The target was the pyocin activator protein PrtN from Chromobacteriaceae, possibly a single domain of it. The binder, an antibody Fv, was modelled against a largely helical site near the target's N-terminus.

Target sequence: MSKTEWLLMARYQTPSIPLATVCEEHFGLTEHEANRAASRNKLPVPTYRVGESKRSPRHIHINDLAALIDRRHAEAQRSWRTSQV

Starting Fv: VH: DVQLQESGPSLVKPSQTLSLTCSVTGDTRLVHLRSWIRKFPGNRLEYMGYVDYRGSTAYNPSLKSRISITRDTSKNQYYLDLNSVTTEDTATYYCANVAPEYWGQGTLVTVSA VL: DIVLTQSPATLSVTPGNSVSLSCRASQSVSTYLHWYQQKSHESPRLLIKYANQLVSGIPSRFSGSGSGTDFTLSINSVETEDFGMYFCQQLDSPLVTFGGGTKLEIK

The two are predicted to dock like this:
Amino acid sequence: MSKTEWLLMARYQTPSIPLATVCEEHFGLTEHEANRAASRNKLPVPTYRVGESKRSPRHIHINDLAALIDRRHAEAQRSWRTSQV
Amino acid sequence: DVQLQESGPSLVKPSQTLSLTCSVTGDTRLVHLRSWIRKFPGNRLEYMGYVDYRGSTAYNPSLKSRISITRDTSKNQYYLDLNSVTTEDTATYYCANVAPEYWGQGTLVTVSA
Amino acid sequence: DIVLTQSPATLSVTPGNSVSLSCRASQSVSTYLHWYQQKSHESPRLLIKYANQLVSGIPSRFSGSGSGTDFTLSINSVETEDFGMYFCQQLDSPLVTFGGGTKLEIK
């Protein structure tokens, strides 16, 4: 388990995280905005429904969230290093 | 809303394997990382390691050659095996989730000839 | 290994007074530090998550502060039920470690 996955797992204690739980902190969106973005495939990670009902809550997988965080961190590091030239 | 219960022997002889079971009941969604922690005489706590929902493990390096943590998802149980025990392994053993927020009651295991 | 040093080892207090317990990490753990209470013959009870987040059901007289390497658990107006052991724990690393504990006892 990567450090990012470890910290997310320790925080959320589940590999399948309700979108409503993370949408403000990780995407800057309200639950309503996040569900709308998910239905338009506009979120930076895939979403899925846990149940068979279209009313079941949307979730994201911890691996996808960790990968997103790590990609954005790596890009920020490259951008930072370039500005130090 | 989750319950963890340790079970296993309370007395183990030196050089034997200590084997414990943790049974998880209630809202098992709250226990995706399943860990073992022990408390020595003198109140020192040691995190022994965990097994995750995929069966992948991470162990305290001080125990790495002796420890095995496994799970049986069909029984909602997970297990501790600690090989080649000595009297220094005498402790109260707890099963717990990752944080840990939920702890079992603990079981005292004495290692004595 | 990230070493957590708790001080004092024993703290004697008269009920009604306030106390602060210290936990110091050998390297930064950011805010990834928890506080536990353990009374005799009981399992540890989580009090504070992530340095300063009070766990639901824990009395508001408990609070936590700090980040990096220096952390404090505060108990305002200690009650008789608060006596016991207190441990800090870091989770900045999968190699989780605990502090040596502070015993809170009646003066």
């Amino acid at each position: 388990m990567s450090k990012t996955e470890w910290l997310l797992m320790a925080r959320y204690q589940t590999p399948s995280i309700p979108l409503a739980t993370v949408c403000e902190e990780h995407f800057g969106l309200t639950e309503h905005e996040a569900n709308r973005a998910a239905s338009r495939n506009k979120l930076p990670v895939p979403t899925y429904r846990v149940g068979e009902s279209k009313r079941s809550p949307r979730h994201i997988h911890i691996n996808d969230l960790a990968a997103l965080i790590d990609r954005r961190h790596a890009e920020a590091q490259r951008s930072w290093r370039t500005s130090q030239v | 809303d989750v319950q963890l219960q340790e079970s296993g022997p309370s007395l183990v002889k030196p050089s034997q394997t200590l084997s414990l079971t943790c049974s998880v009941t209630g809202d098992t969604r709250l226990v995706h990382l399943r860990s073992w922690i022990r408390k020595f005489p003198g109140n020192r706590l040691e995190y022994m390691g965990y097994v995750d929902y995929r069966g992948s493990t991470a162990y305290n390096p001080s125990l790495k050659s002796r420890i095995s943590i496994t799970r049986d998802t069909s029984k909602n149980q997970y297990y501790l095996d600690l090989n080649s025990v000595t009297t220094e392994d005498t402790a109260t053993y707890y099963c717990a989730n990752v944080a840990p927020e939920y702890w079992g009651q603990g079981t005292l295991v004495t290692v004595s000839a | 290994d990230i070493v957590l040093t708790q001080s004092p080892a024993t703290l004697s207090v008269t009920p009604g007074n306030s106390v602060s317990l210290s936990c110091r990490a050998s390297q930064s753990v950011s805010t990834y530090l928890h506080w536990y209470q353990q009374k005799s013959h009981e399992s540890p009870r989580l009090l504070i998550k992530y340095a300063n987040q009070l766990v639901s059901g824990i009395p508001s007289r408990f609070s936590g502060s700090g980040s990096g390497t220096d952390f404090t658990l505060s108990i305002n107006s200690v009650e008789t039920e608060d006596f016991g052991m207190y441990f800090c724990q870091q989770l900045d690393s999968p190699l989780v470690t605990f502090g040596g504990g502070t015993k809170l006892e009646i003066k």

All structures and binding effects described here were computed, not measured. Numbering is sequential along each chain, and residues without a VH or VL label belong to the target.

Initially, target Trp6 was surrounded by VH Leu33, Tyr50 and Val98 and VL Leu91, Pro94 and Val96. Target Lys3 formed a salt bridge with VL Asp92, and the target's Gln13–Pro15 loop rested against VH His32.

## Mutant 1

VH Asn97Ile with VL Asp92Pro/Ser93Arg greatly reduced predicted binding. No reliable pose emerged. In CDR-H3, VH Asn97 had hydrogen-bonded to target Gln13, and in CDR-L3, VL Asp92 had paired with Lys3. Neither isoleucine nor proline can supply these polar interactions. VL Ser93 had only grazed Trp6.

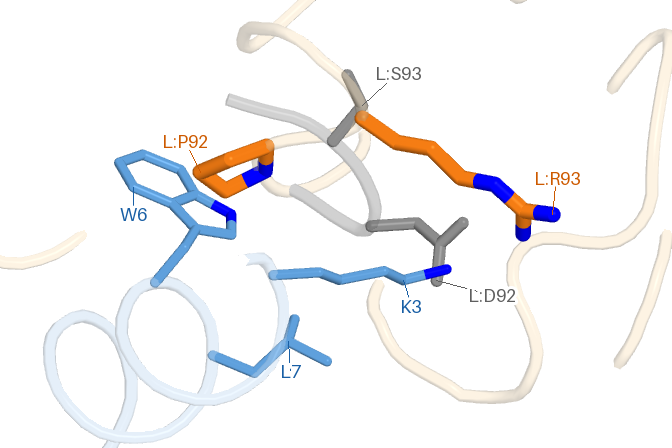
VL Asp92Pro/Ser93Arg overlaid on the parent pose near target Lys3, Trp6 and Leu7, with old side chains gray, new ones orange and target residues blue. The close-ups each come from a single predicted structure, whose polar contacts are dashed; a bond that most other predictions lack is treated as absent in the text.

## Mutant 2

With VH Thr28Pro and VL Ser93Asn/Val96Ile, predicted binding was essentially unchanged. The slightly larger VL Ile96 packed against target Trp6 as valine had, VL Asn93 remained peripheral, and VH position 28 made no stable contact. The starting design remained the parent sequence.

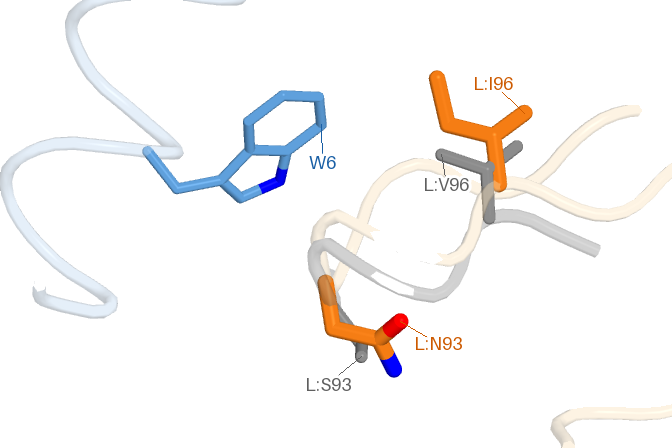
VL Val96Ile/Ser93Asn beside target Trp6.

## Mutant 3

VH His32Ile with VL Asp92Ser/Ser93Ile was a poorer predicted binder. Its placement was uncertain. In CDR-H1, VH His32 had lain against target Met9, Gln13, Thr14 and Pro15, a surface that branched isoleucine may fit less well than a flat ring. VL Ser92 also lacked the charge to pair with Lys3.

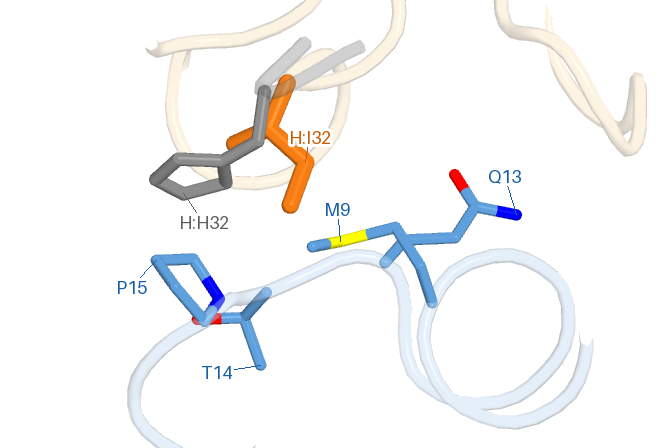
VH His32Ile with target Met9, Gln13, Thr14 and Pro15.

## Mutant 4

VH Asn97His with VL Tyr32Leu/Asp92Arg underperformed badly in silico. The Fv had no dependable pose. VL Arg92 would put a positive charge near target Lys3, suggesting repulsion, but the mutant also altered the hydrogen-bond partner of Gln13 and removed the CDR-L1 ring covering Leu7.

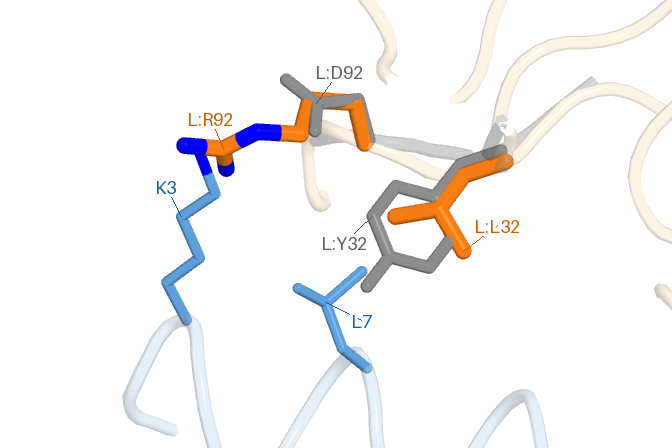
VL Asp92Arg/Tyr32Leu overlaid on the parent pose near target Lys3 and Leu7.

## Mutant 5

The modelled interface deteriorated with VH Asp52Met and VL Asp92Trp/Pro94Val. VL Trp92 packed against target Lys3 and Leu7 and made backbone hydrogen bonds with Lys3 and Trp6. VH Met52 packed against Met1, and VL Val94 kept the Trp6 contact. The added contacts may not have compensated for losing the Lys3 salt bridge.

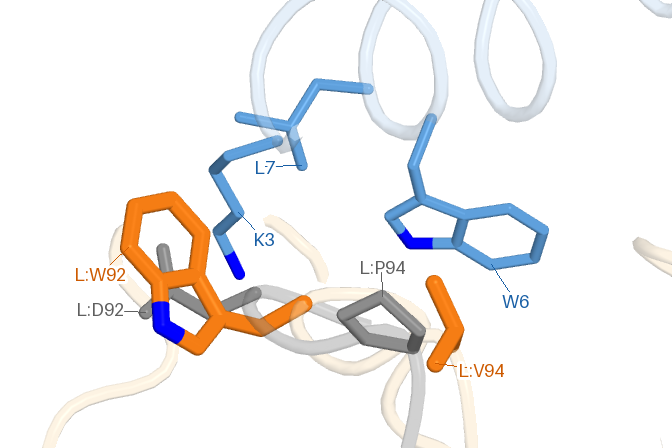
VL Asp92Trp/Pro94Val with target Lys3, Trp6 and Leu7.

## Mutant 6

VH His32Leu with VL Asp92Thr/Ser93Lys was expected to reduce affinity sharply. The complex could not be placed with confidence. As in mutant 3, the ring against the target loop and the acid facing Lys3 were removed together, so their contributions could not be separated.

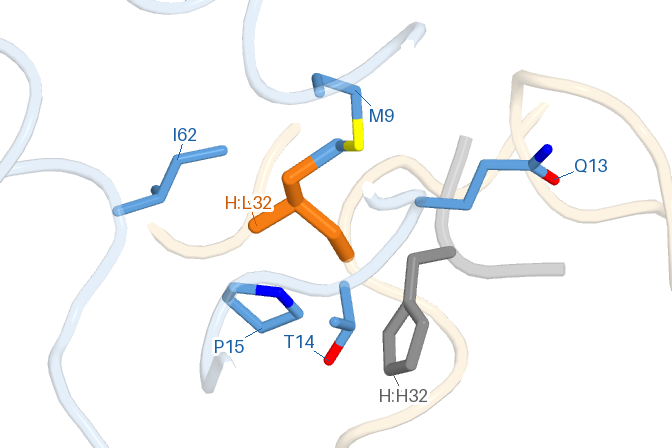
VH His32Leu with target Met9, Gln13, Thr14, Pro15 and Ile62.

## Mutant 7

VH Ala58Leu with VL Leu91Phe/Ser93Asn improved predicted binding. VL Phe91 kept the backbone hydrogen bond to target Trp6 and added packing against Ala10, whose small side chain plausibly leaves room for a ring. Elsewhere, VH Tyr53 gained a hydrogen bond to Glu5, and VH Val98 reached Met9.

VH Leu58 made no stable target contact and VL Asn93 only brushed Trp6, so VL Phe91 was the likeliest contributor, though it was not tested alone. All three mutations entered the parent sequence.

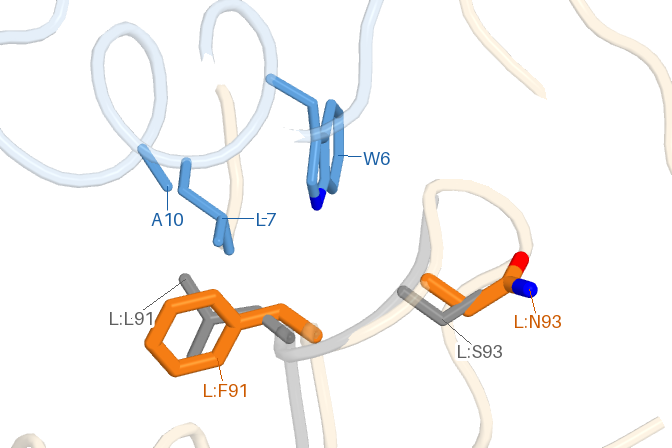
VL Leu91Phe/Ser93Asn with target Trp6, Leu7 and Ala10.

## Mutant 8

VH Tyr50Ala with VL Tyr32Ser/Pro94Ala underperformed the new parent in silico. VH Ala50 no longer reached target Trp6 and VL Ser32 scarcely met Leu7, although VL Ala94 still packed against Trp6. VH Leu58 gained contact with Trp6, while VH His32 lost Thr14 and Pro15. Removing two rings probably left the helix's hydrophobic face less well covered.

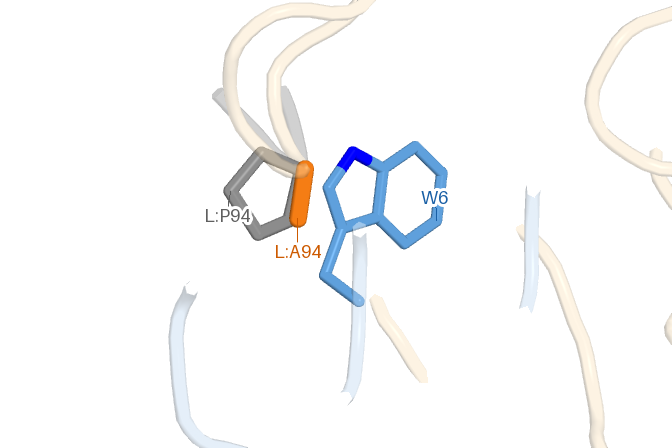
VL Pro94Ala beside target Trp6.

## Mutant 9

Predicted binding was reduced by VH Tyr53Asp with VL Tyr50Met/Pro94Ser. In CDR-H2, VH Tyr53 had hydrogen-bonded to target Glu5 and packed against Met9, Pro15 and His61. The short, charged aspartate only grazed Pro15, and the neighbouring contacts of VH Asp52 with Met1 and VH Arg54 with Glu5 disappeared. VL Met50 lost marginal contacts with Ala10 and Arg11, while VL Ser94 stayed against Trp6.

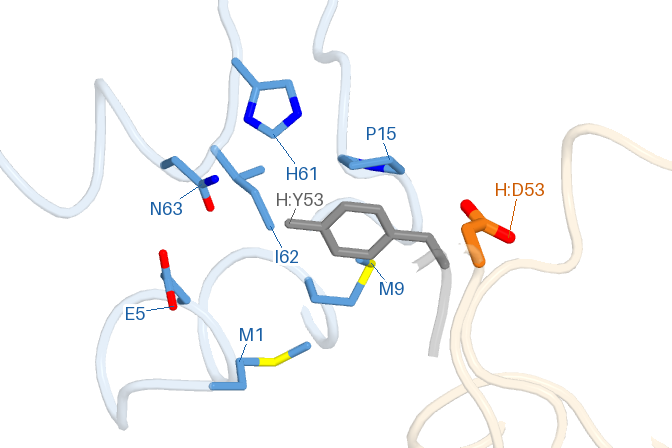
VH Tyr53Asp with target Met1, Glu5, Met9, Pro15, His61, Ile62 and Asn63.

## Mutant 10

VH Tyr50Met/Arg54Gln/Glu101His left predicted binding about the same. VH Met50 still packed against target Trp6, suggesting that a large nonpolar side chain could replace the ring. VH Gln54 gave up the salt bridge to Glu5, which therefore seemed dispensable, and VH His101 stayed peripheral. The parent sequence was retained.

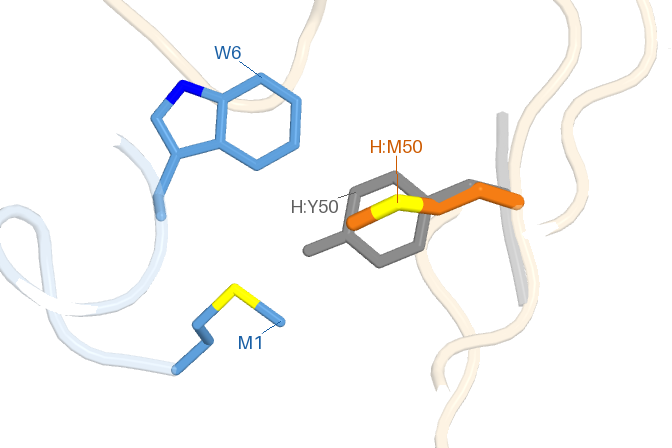
VH Tyr50Met with target Met1 and Trp6.

## Mutant 11

The modelled interface improved with VH Thr28Ile/Leu30Ile/Arg34Leu, all in CDR-H1. VH positions 28 and 34 made no stable target contact before or after, and VH Ile30 grazed Gln13 as leucine had. The contacts did not explain the gain, although an effect on loop shape was possible. This mutant became the parent sequence.

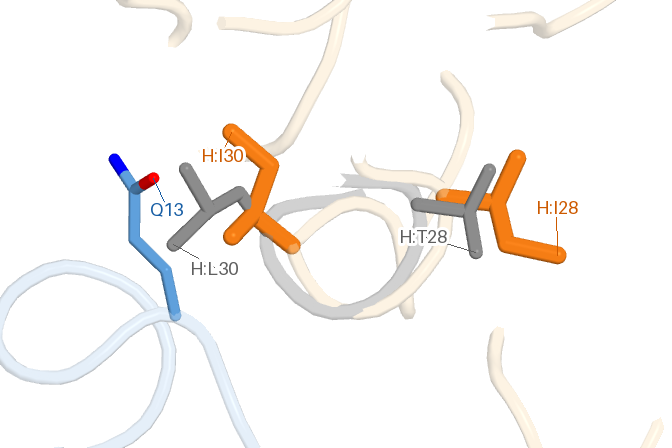
VH Leu30Ile/Thr28Ile with target Gln13.

## Mutant 12

VH Tyr50Asn with VL Tyr50Lys/Phe91Trp was a poorer predicted binder. VL Trp91 kept the backbone hydrogen bond and extended its packing from target Ala10 to Leu7 and Arg11. However, the small, polar VH Asn50 hardly reached Trp6, and VL Lys50 lost its light contacts with Ala10 and Arg11. As in mutant 8, uncovering Trp6 was a plausible cost.

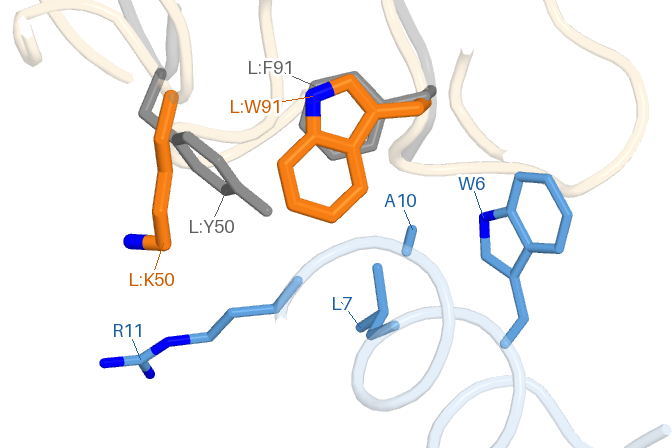
VL Phe91Trp/Tyr50Lys with target Trp6, Leu7, Ala10 and Arg11.

## Mutant 13

VH Arg29Glu/Tyr53Lys with VL Asp92Glu made the modelled interface deteriorate severely. VL Glu92 preserved the salt bridge to target Lys3, and VH position 29 remained without a stable contact. That pointed to VH Lys53, which lost the tyrosine's packing against Met9 and Pro15. Other VH contacts with Met1, Glu5 and Gln13 were lost too.

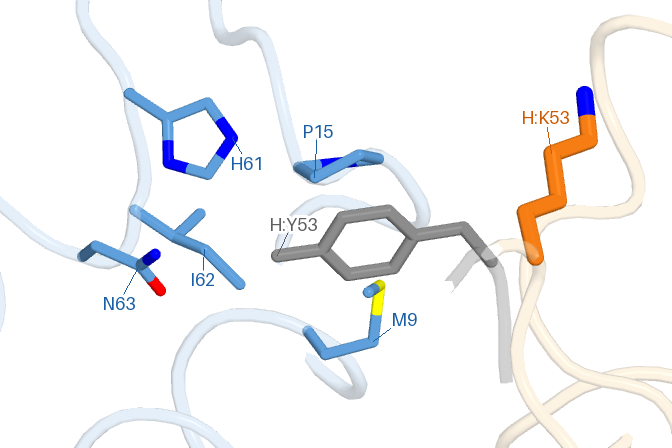
VH Tyr53Lys with target Met9, Pro15, His61, Ile62 and Asn63.

## Mutant 14

VH Tyr50Phe/Asn97Asp/Tyr102Arg performed on a par with the parent in silico. VH Phe50 packed against target Trp6, so the hydroxyl appeared unnecessary. VH Asp97 and Glu101 lost their hydrogen bonds to Gln13, but a new backbone hydrogen bond from VH Val98 may have compensated. VH Arg102 lost only a faint Gln13 contact. These mutations were not carried forward.

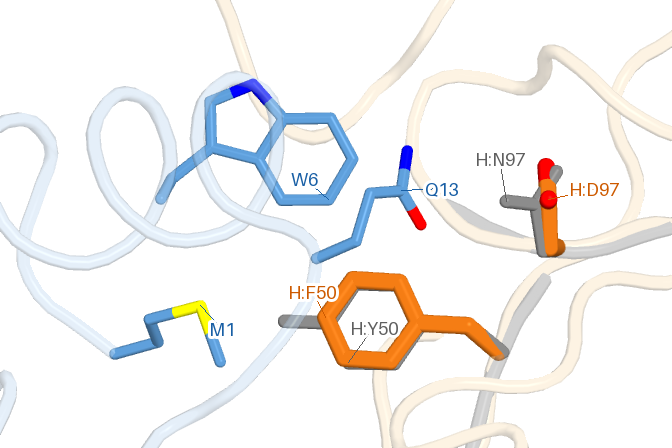
VH Tyr50Phe/Asn97Asp with target Met1, Trp6 and Gln13.

## Mutant 15

VH Tyr53Leu with VL Tyr32Phe/Tyr50Phe was a much poorer predicted binder. VL Phe32 still covered target Leu7, and VL Phe50 packed against Arg11. VH Leu53, however, lost Met9 and Pro15, and the neighbouring Met1 and Glu5 contacts again disappeared. Hydrophobicity alone seemed insufficient here, suggesting that the tyrosine's shape and reach mattered.

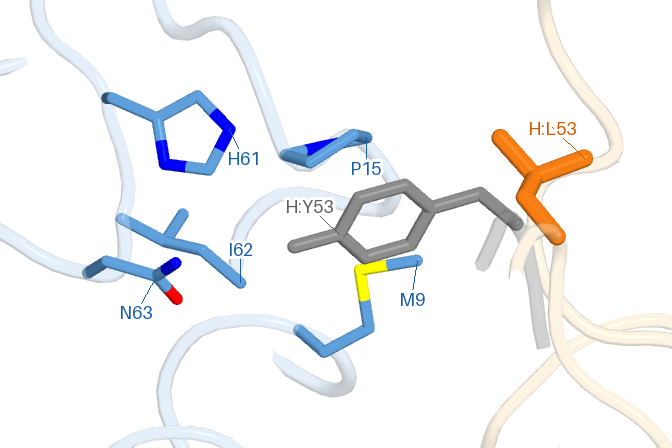
VH Tyr53Leu with target Met9, Pro15, His61, Ile62 and Asn63.

## What the predictions favor

The best design was mutant 11, carrying VH Thr28Ile/Leu30Ile/Arg34Leu/Ala58Leu and VL Leu91Phe/Ser93Asn. It far outperformed the starting Fv in silico, and its interface was modelled with moderate confidence.

Final Fv: VH: DVQLQESGPSLVKPSQTLSLTCSVTGDIRIVHLLSWIRKFPGNRLEYMGYVDYRGSTLYNPSLKSRISITRDTSKNQYYLDLNSVTTEDTATYYCANVAPEYWGQGTLVTVSA VL: DIVLTQSPATLSVTPGNSVSLSCRASQSVSTYLHWYQQKSHESPRLLIKYANQLVSGIPSRFSGSGSGTDFTLSINSVETEDFGMYFCQQFDNPLVTFGGGTKLEIK

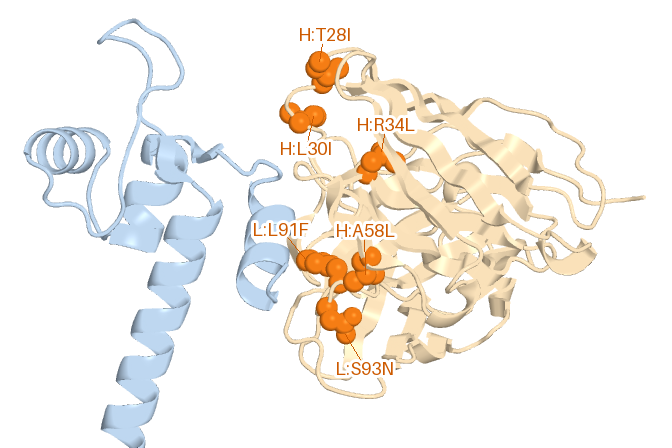
The final complex, with the target pale blue, the binder pale orange and side chains that differ from the start shown as orange spheres.

Because mutations came in groups, preferences at single positions are inferences. The predictions favored a nonpolar enclosure for target Trp6, formed by VH Leu33 and Val98, VL Pro94 and Val96, and a large side chain at VH 50, whether tyrosine, phenylalanine or methionine. They also favored rings at VL Phe91 against Ala10, VL Tyr32 against Leu7, VH His32 against Thr14 and Pro15, and especially VH Tyr53 against Met9 and Pro15.

Among polar contacts, the better predicted binders kept VL Asp92 opposite target Lys3 and a hydrogen bond from CDR-H3 to Gln13, whereas the Glu5 salt bridge appeared optional. The predictions argued against shrinking VH 50 to alanine or asparagine, putting isoleucine or histidine at VH 97, removing the acid at VL 92, and replacing VH His32 or Tyr53 with non-aromatic side chains.